Target, a peptidyl-glycine alpha-amidating monooxygenase-like protein from Amniota: MYLMMSVNTVIPPGEKVVDADIACHYKRFPMHLFAYRVHTHKLGKVVSGYRVRNGQWTLVGRQSPQLPQAFYPVEHPVDVSYDDILAARCVFSGEGRTTETHIG

Starting minibinder: QTWDFQLSPDIRLRVELVSEPDDDNRSRYRFILQDPPPDDDAYMVLLAESEITLAEVIEEVREFAAEIREAEAAQ

Predicted complex (target, then binder):
């Protein structure tokens, strides 16, 4: 499963926190998540992924994209069923920049 | 038993059979994306295991391929 968050994201210079979000309805066979990998631009601070079911958010994984680019284990069992939402957020910072940064 | 599917020039999906079939011909299959494209995009890749039939595996592979083609067309 591939969650892309950065389509048309702009980071203003000096801005402390900028979020890029994605959410999609899962419409396929039930699955169990066992690992995740995150990636972003060098201004990315953290990427978090969640299963949302009946308004309840369950963490799938959270990692700094500046750490080694690898698959990390999902630490607690997370299943995903038809009609669940998969959501993810990347947090960026523009601190120390003097111009806009386009992500995507 | 393991299969590799080339979904695009840069992206390969590995499917691993990890259990014997049950009475309904369902087995546990792992879906592992290999070689995701490195670029400026922000993304999360989720690896999953499903208990399904082989016919359903083929359907899942088609869905993975469609997702990748749609993502590549948006670039």
């Amino acid at each position: 499963m591939y969650l892309m968050m950065s389509v048309n994201t702009v980071i203003p210079p000096g801005e402390k926190v900028v979020d890029a979000d994605i959410a999609c309805h899962y419409k396929r066979f039930p699955m169990h998540l066992f690992a995740y990998r995150v990636h972003t631009h060098k201004l990315g601070k953290v990427v978090s992924g969640y299963r949302v079911r009946n308004g309840q958010w369950t963490l799938v994984g959270r990692q700094s994209p500046q750490l080694p680019q690898a698959f990390y284990p999902v630490e607690h069992p997370v299943d995903v069923s038809y009609d669940d939402i998969l959501a993810a957020r990347c947090v960026f910072s523009g601190e120390g920049r003097t111009t806009e940064t386009h992500i995507g | 038993q393991t299969w590799d599917f080339q979904l695009s020039p840069d992206i390969r999906l590995r499917v691993e059979l990890v259990s014997e079939p049950d009475d309904d011909n369902r087995s546990r299959y792992r879906f592992i994306l290999q070689d995701p494209p490195p670029d400026d995009d922000a993304y999360m890749v989720l690896l999953a295991e499903s208990e399904i039939t082989l016919a359903e595996v083929i359907e899942e592979v088609r869905e993975f391929a469609a997702e990748i083609r749609e993502a590549e067309a948006a670039q």

All structures and binding effects described here were predicted by computation, and none was measured.

## Design 1

D41->N / Y43->R left predicted affinity about level, so the starting design remained the current lead. Both positions lie on the binder's fourth strand. N41 still rested against target M4 and added a hydrogen bond to the backbone of target G104. R43 kept tyrosine's backbone pairing with target H39 and its packing against Y2 and H39, suggesting that a long, charged side chain can substitute here.

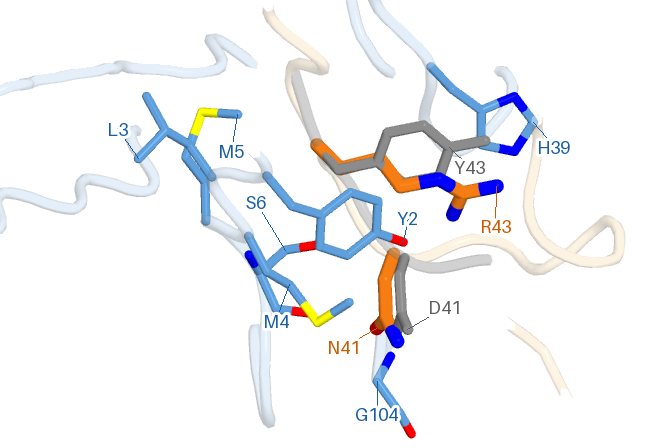
Y43->R / D41->N near target Y2, M4, H39 and G104, with old side chains gray, new ones orange and target residues blue. The close-ups each come from a single predicted structure, whose polar contacts are dashed; some don't hold up in repeat predictions, and the text doesn't count them.

## Design 2

E49->P / E59->W ranked far worse, and no reliable complex emerged. Binder E49 had paired its backbone with target H32, while E59, on the helix, had touched target F29. Proline lacks the amide hydrogen used in strand pairing, a plausible cause, although the bulky tryptophan may also have contributed.

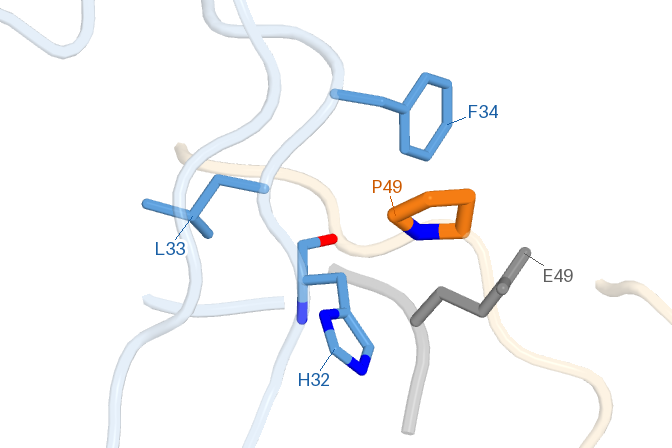
E49->P beside target H32, L33 and F34.

## Design 3

A42->R / A48->V was predicted to be tolerated but was not kept. Binder A42 had made backbone hydrogen bonds to target M5 and S6 and nestled against T40 and C90; arginine only touched M5. Farther along the strand, V48 retained target M31 and reached M1. New backbone bonds elsewhere may have offset the losses.

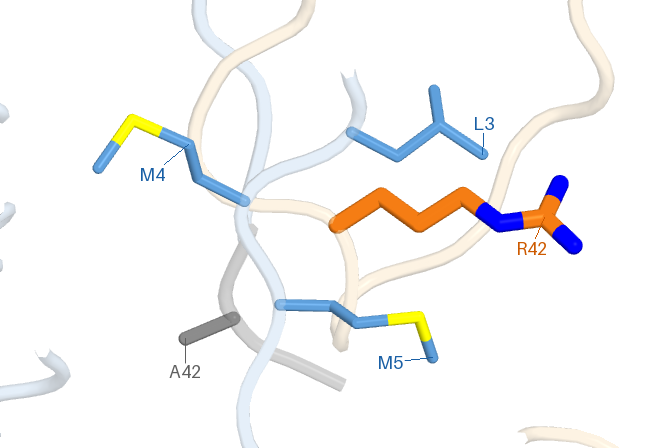
A42->R near target L3, M4 and M5, with the old binder superposed on the new pose.

## Design 4

With M44->Y / E49->L, predicted affinity fell sharply and the binder's placement became uncertain. Binder M44 had lain against target V38, V47, S48 and G49, a largely nonpolar patch that might penalize a buried hydroxyl. The loss of binder E49 could equally have been responsible.

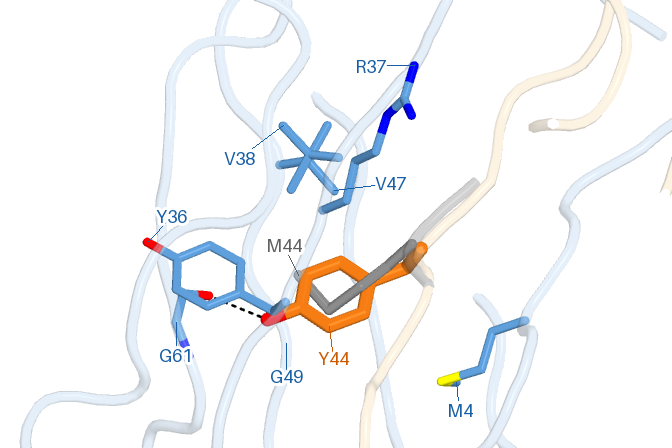
M44->Y among target Y36, V38, V47 and G49.

## Design 5

D41->T / M44->Q was predicted to be severely damaging. Binder D41 had touched target M4 and M44 had paired with target L3, but neither replacement held a consistent contact. Glutamine is about as long as methionine, so its polar amide, hard to satisfy among the target's valines, was a likely culprit.

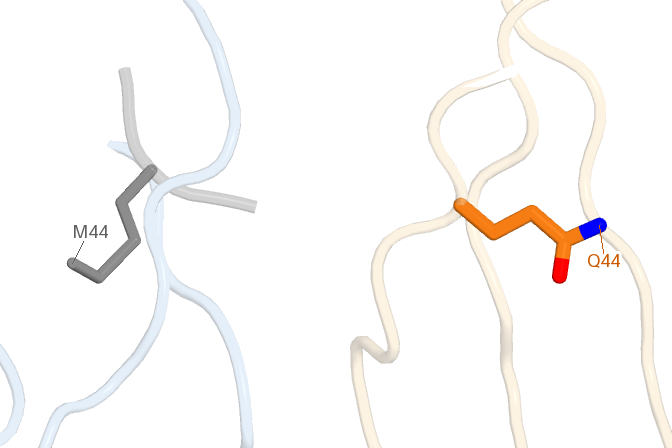
M44->Q, with the old binder superposed on the new pose.

## Design 6

The predicted effect of L47->G was neutral, and the current lead stood. Glycine preserved the strand's backbone bonds to target F34 and A35 but gave up leucine's packing against those residues and F71. Binder I32, on the neighboring strand, now met both phenylalanines and perhaps compensated.

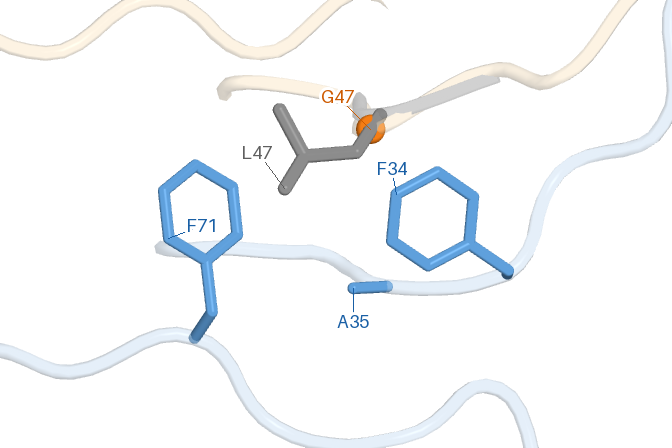
L47->G facing target F34, A35 and F71.

## Design 7

D40->N / E67->N raised predicted affinity and became the current lead. In a binder loop, N40 only grazed target H41 and G104, much as aspartate had. On the helix, N67 lost glutamate's salt bridge to target R28. These contacts did not explain the gain, though new packing appeared elsewhere, including binder L33 against target F71.

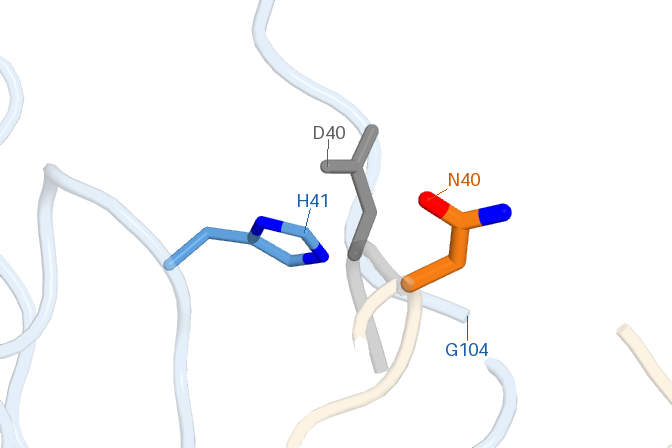
D40->N near target H41 and G104.

## Design 8

M44->F / L47->G ranked level with the current lead and was set aside. Binder F44 covered more of the patch around target V38 and V47, extending to V60, G61 and A88. G47 again surrendered the packing against target F34, A35 and F71. A gain and a loss may have cancelled.

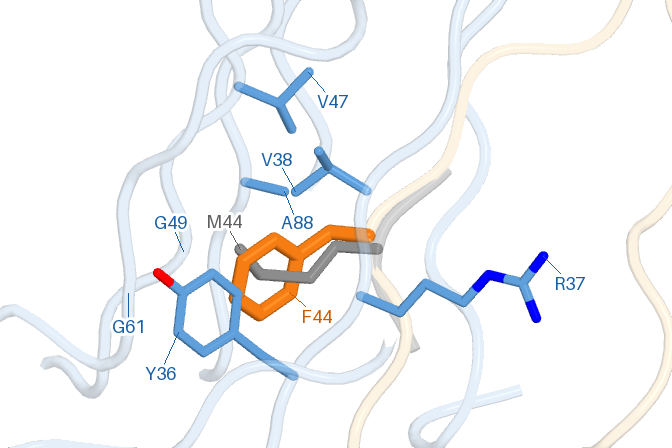
M44->F among target Y36, V38, V47, G61 and A88.

## Design 9

E49->N / E56->Q was far inferior by the score. Yet binder N49 still paired with target H32 and touched F34, and Q56, on the helix, still met target F29. Only a packing contact between binder F64 and target Y2 disappeared, which hardly explained the drop. Both edits removed a negative charge, so electrostatics may have mattered.

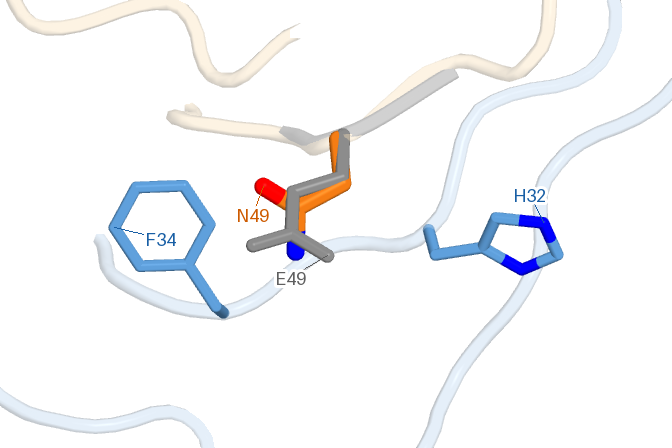
E49->N beside target H32 and F34.

## Design 10

For V45->Y / L47->K, the predicted effect was negative. Both strand positions kept their backbone bonds, Y45 to target R37 and K47 to target F34 and A35, and both still touched F71. However, binder L13 and F31 lost target M1, and binder L33 lost F71. Added bulk or charge beside this aromatic surface may have disturbed the surrounding packing.

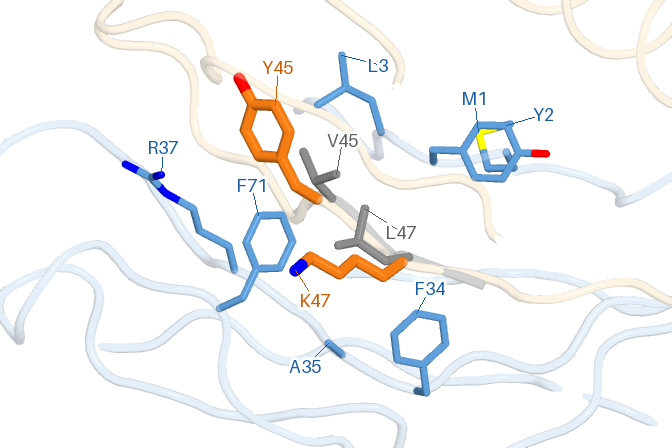
L47->K / V45->Y near target F34, A35, R37 and F71.

## Design 11

S50->Q / E63->A ranked better, and both edits were carried forward. Binder S50 had hydrogen-bonded to the backbone of target P30; the longer glutamine also bonded to that of F29 and lay against M31. On the helix, A63 still touched target R28, while binder E59 and E60 gained contacts with it. Either edit could have supplied the benefit.

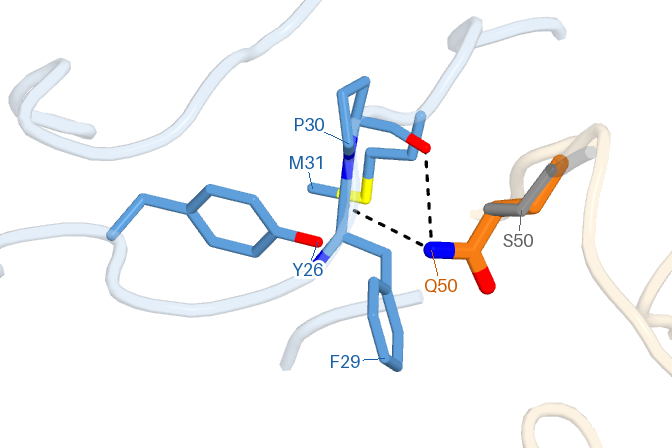
S50->Q near target Y26, F29, P30 and M31.

## Design 12

E51->D / Q75->S barely moved predicted affinity and was not adopted. The shorter D51 lost glutamate's hydrogen bond to target H32, and the binder's last residue traded target G104 for V7. Neither original contact appeared essential.

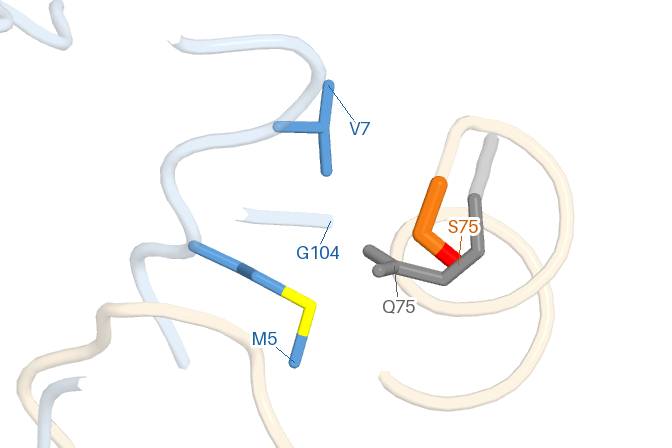
Q75->S near target M5, V7 and G104.

## Design 13

L33->E was inferior by the score. On the binder's third strand, leucine had packed against target M1 and F71, whereas glutamate formed a salt bridge with target R37. The new ion pair apparently did not repay the lost hydrophobic contact and the cost of stripping water from a charge.

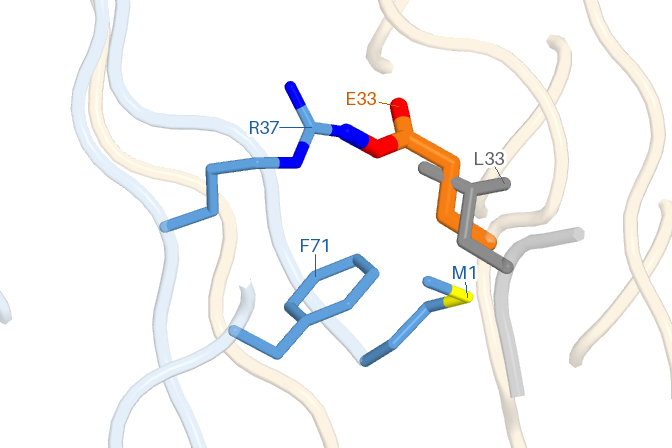
L33->E among target M1, R37 and F71.

## Design 14

I32->T / Q75->A was predicted to be tolerated, leaving the current lead in place. Binder T32 settled against target F34, which isoleucine had only brushed, while A75 left target G104 and scarcely reached V7. Both positions seemed peripheral in this design.

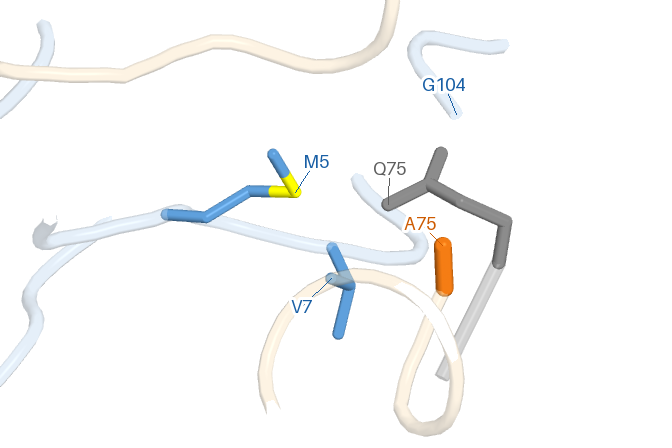
Q75->A near target M5, V7 and G104.

## Design 15

D41->T ranked about the same and was not retained. Binder D41 had hydrogen-bonded to the backbone of target G104; threonine bonded to that of S6 instead and touched M5. This tolerance pointed to M44->Q as the main problem in design 5, although the background had since changed.

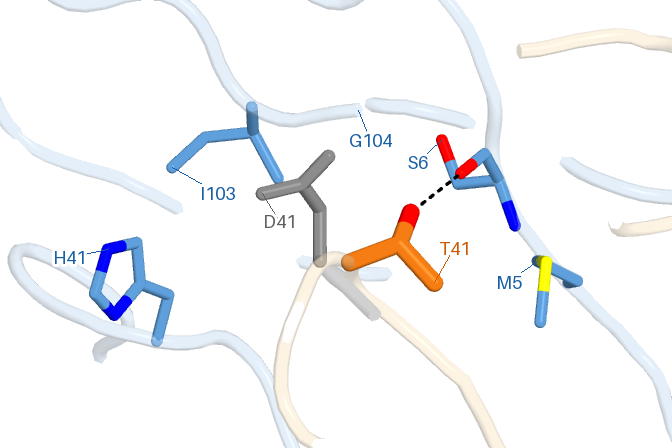
D41->T near target M5, S6 and G104.

## Design 16

With M44->F, predicted affinity rose, giving a new current lead. Binder F44 kept methionine's backbone pairing with target M4 and its packing there and against V38, V47, S48 and G49, then added Y36, V60, G61 and A88. The broad nonpolar ring probably filled this pocket more completely. Its level showing in design 8 suggested that L47->G had masked the benefit.

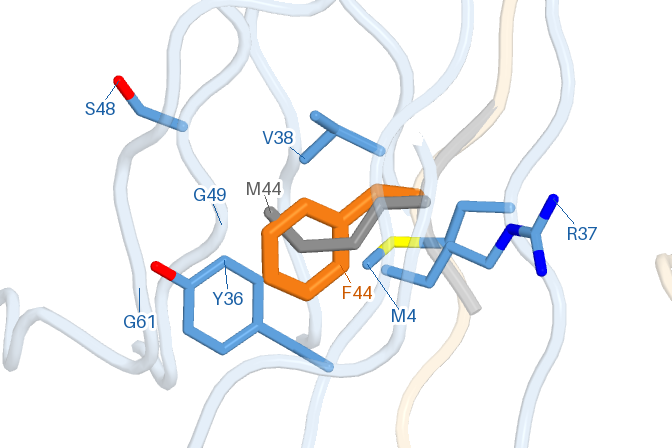
M44->F among target M4, Y36, V38, G49 and G61.

## Design 17

E49->R / E60->L sent predicted affinity steeply down, with no dependable binding geometry. Binder E49 had contacted target H32 and F34, and E60, on the helix, had formed a salt bridge with target R28. One edit reversed a charge and the other removed one, so their effects could not be separated.

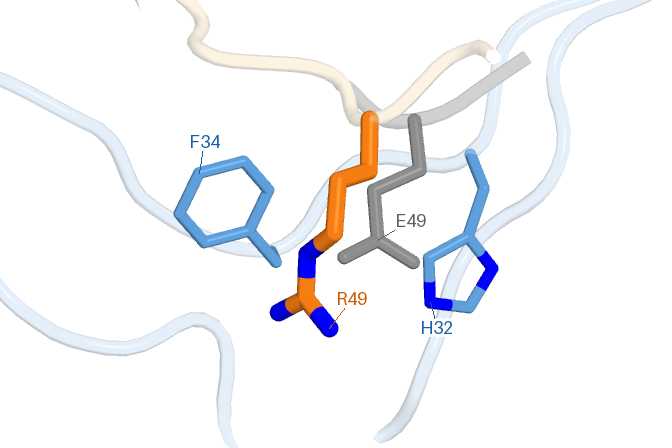
E49->R beside target H32 and F34.

## Design 18

A48->Y / N67->M ranked much worse. Binder Y48 kept alanine's contacts with target M31 and L33 and added M1, but binder F31 lost M1. M67 gave up the hydrogen bond that asparagine had by then formed with the backbone of target L3. Crowding by the ring, loss of that bond, or both may have been responsible.

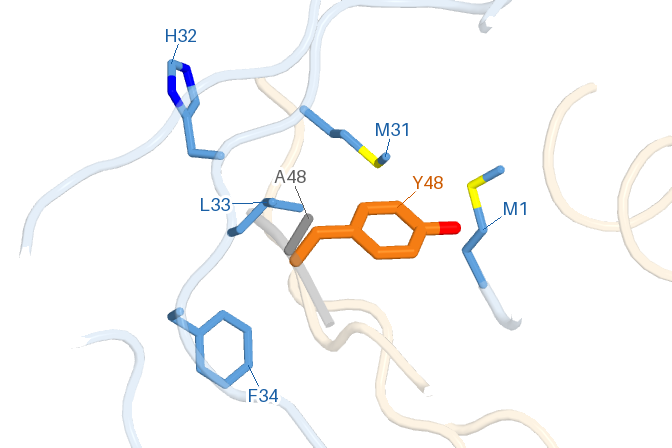
A48->Y among target M1, M31 and L33.

## Design 19

L33->E / A74->V was predicted to be strongly damaging. Binder E33 again exchanged packing on target F71 for a salt bridge with R37, while position 74, near the helix's end, shifted from target M5 to V7. Glutamate had already been unfavorable alone; valine, a poor helix former, may have compounded the loss.

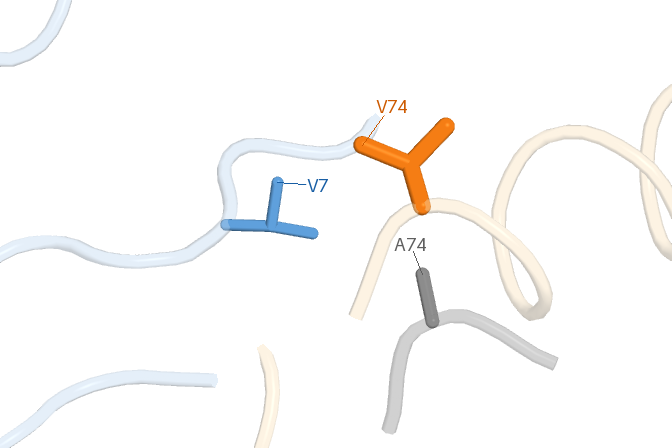
A74->V near target V7, with the old binder superposed on the new pose.

## What the predictions favor

Design 16 was the best overall, carrying D40->N / M44->F / S50->Q / E63->A / E67->N. It ranked far better than the start, and its interface was predicted with confidence.

Final sequence: QTWDFQLSPDIRLRVELVSEPDDDNRSRYRFILQDPPPDNDAYFVLLAEQEITLAEVIEEVRAFAANIREAEAAQ

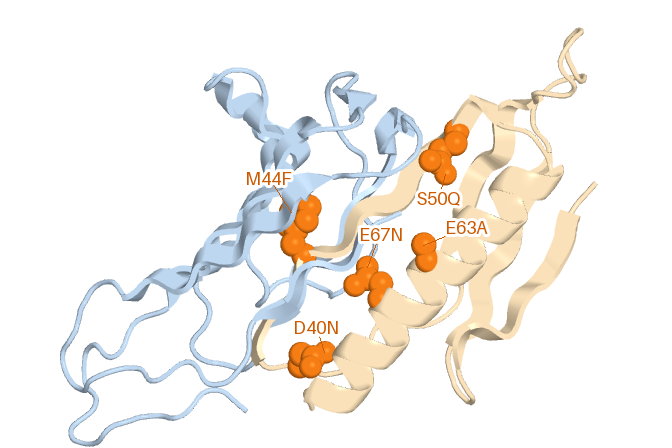
The final complex, with the target pale blue, the binder pale orange and side chains that differ from the start as orange spheres.

The predictions favored a binder strand, roughly positions 41 to 49, paired through its backbone with target Y2 to S6 on one side and H32 to H39 on the other. The clearest side-chain preference was phenylalanine at binder 44, against target Y36, V38, V47 and A88. Nonpolar residues at binder 33, 45 and 47 suited the surface around target F71, and position 48 accepted alanine or valine beside target M31.

Near target R28 to H32, the favored binder had Q50 bonding to the backbone, a small residue at 63, and glutamates at 49, 56 and 60. Every design that replaced E49 ranked far worse, though always with a second edit. Asparagines at binder 40 and 67 were favored as a pair, while positions 32, 41, 51 and 75 tolerated the changes tried.

The predictions argued against glutamate at binder 33 and, from paired edits only, against polar groups at 44, proline within the pairing strand, tyrosine at 45 or 48, lysine at 47, and removing the acidic residues near target R28 and H32 at positions 49, 56 and 60.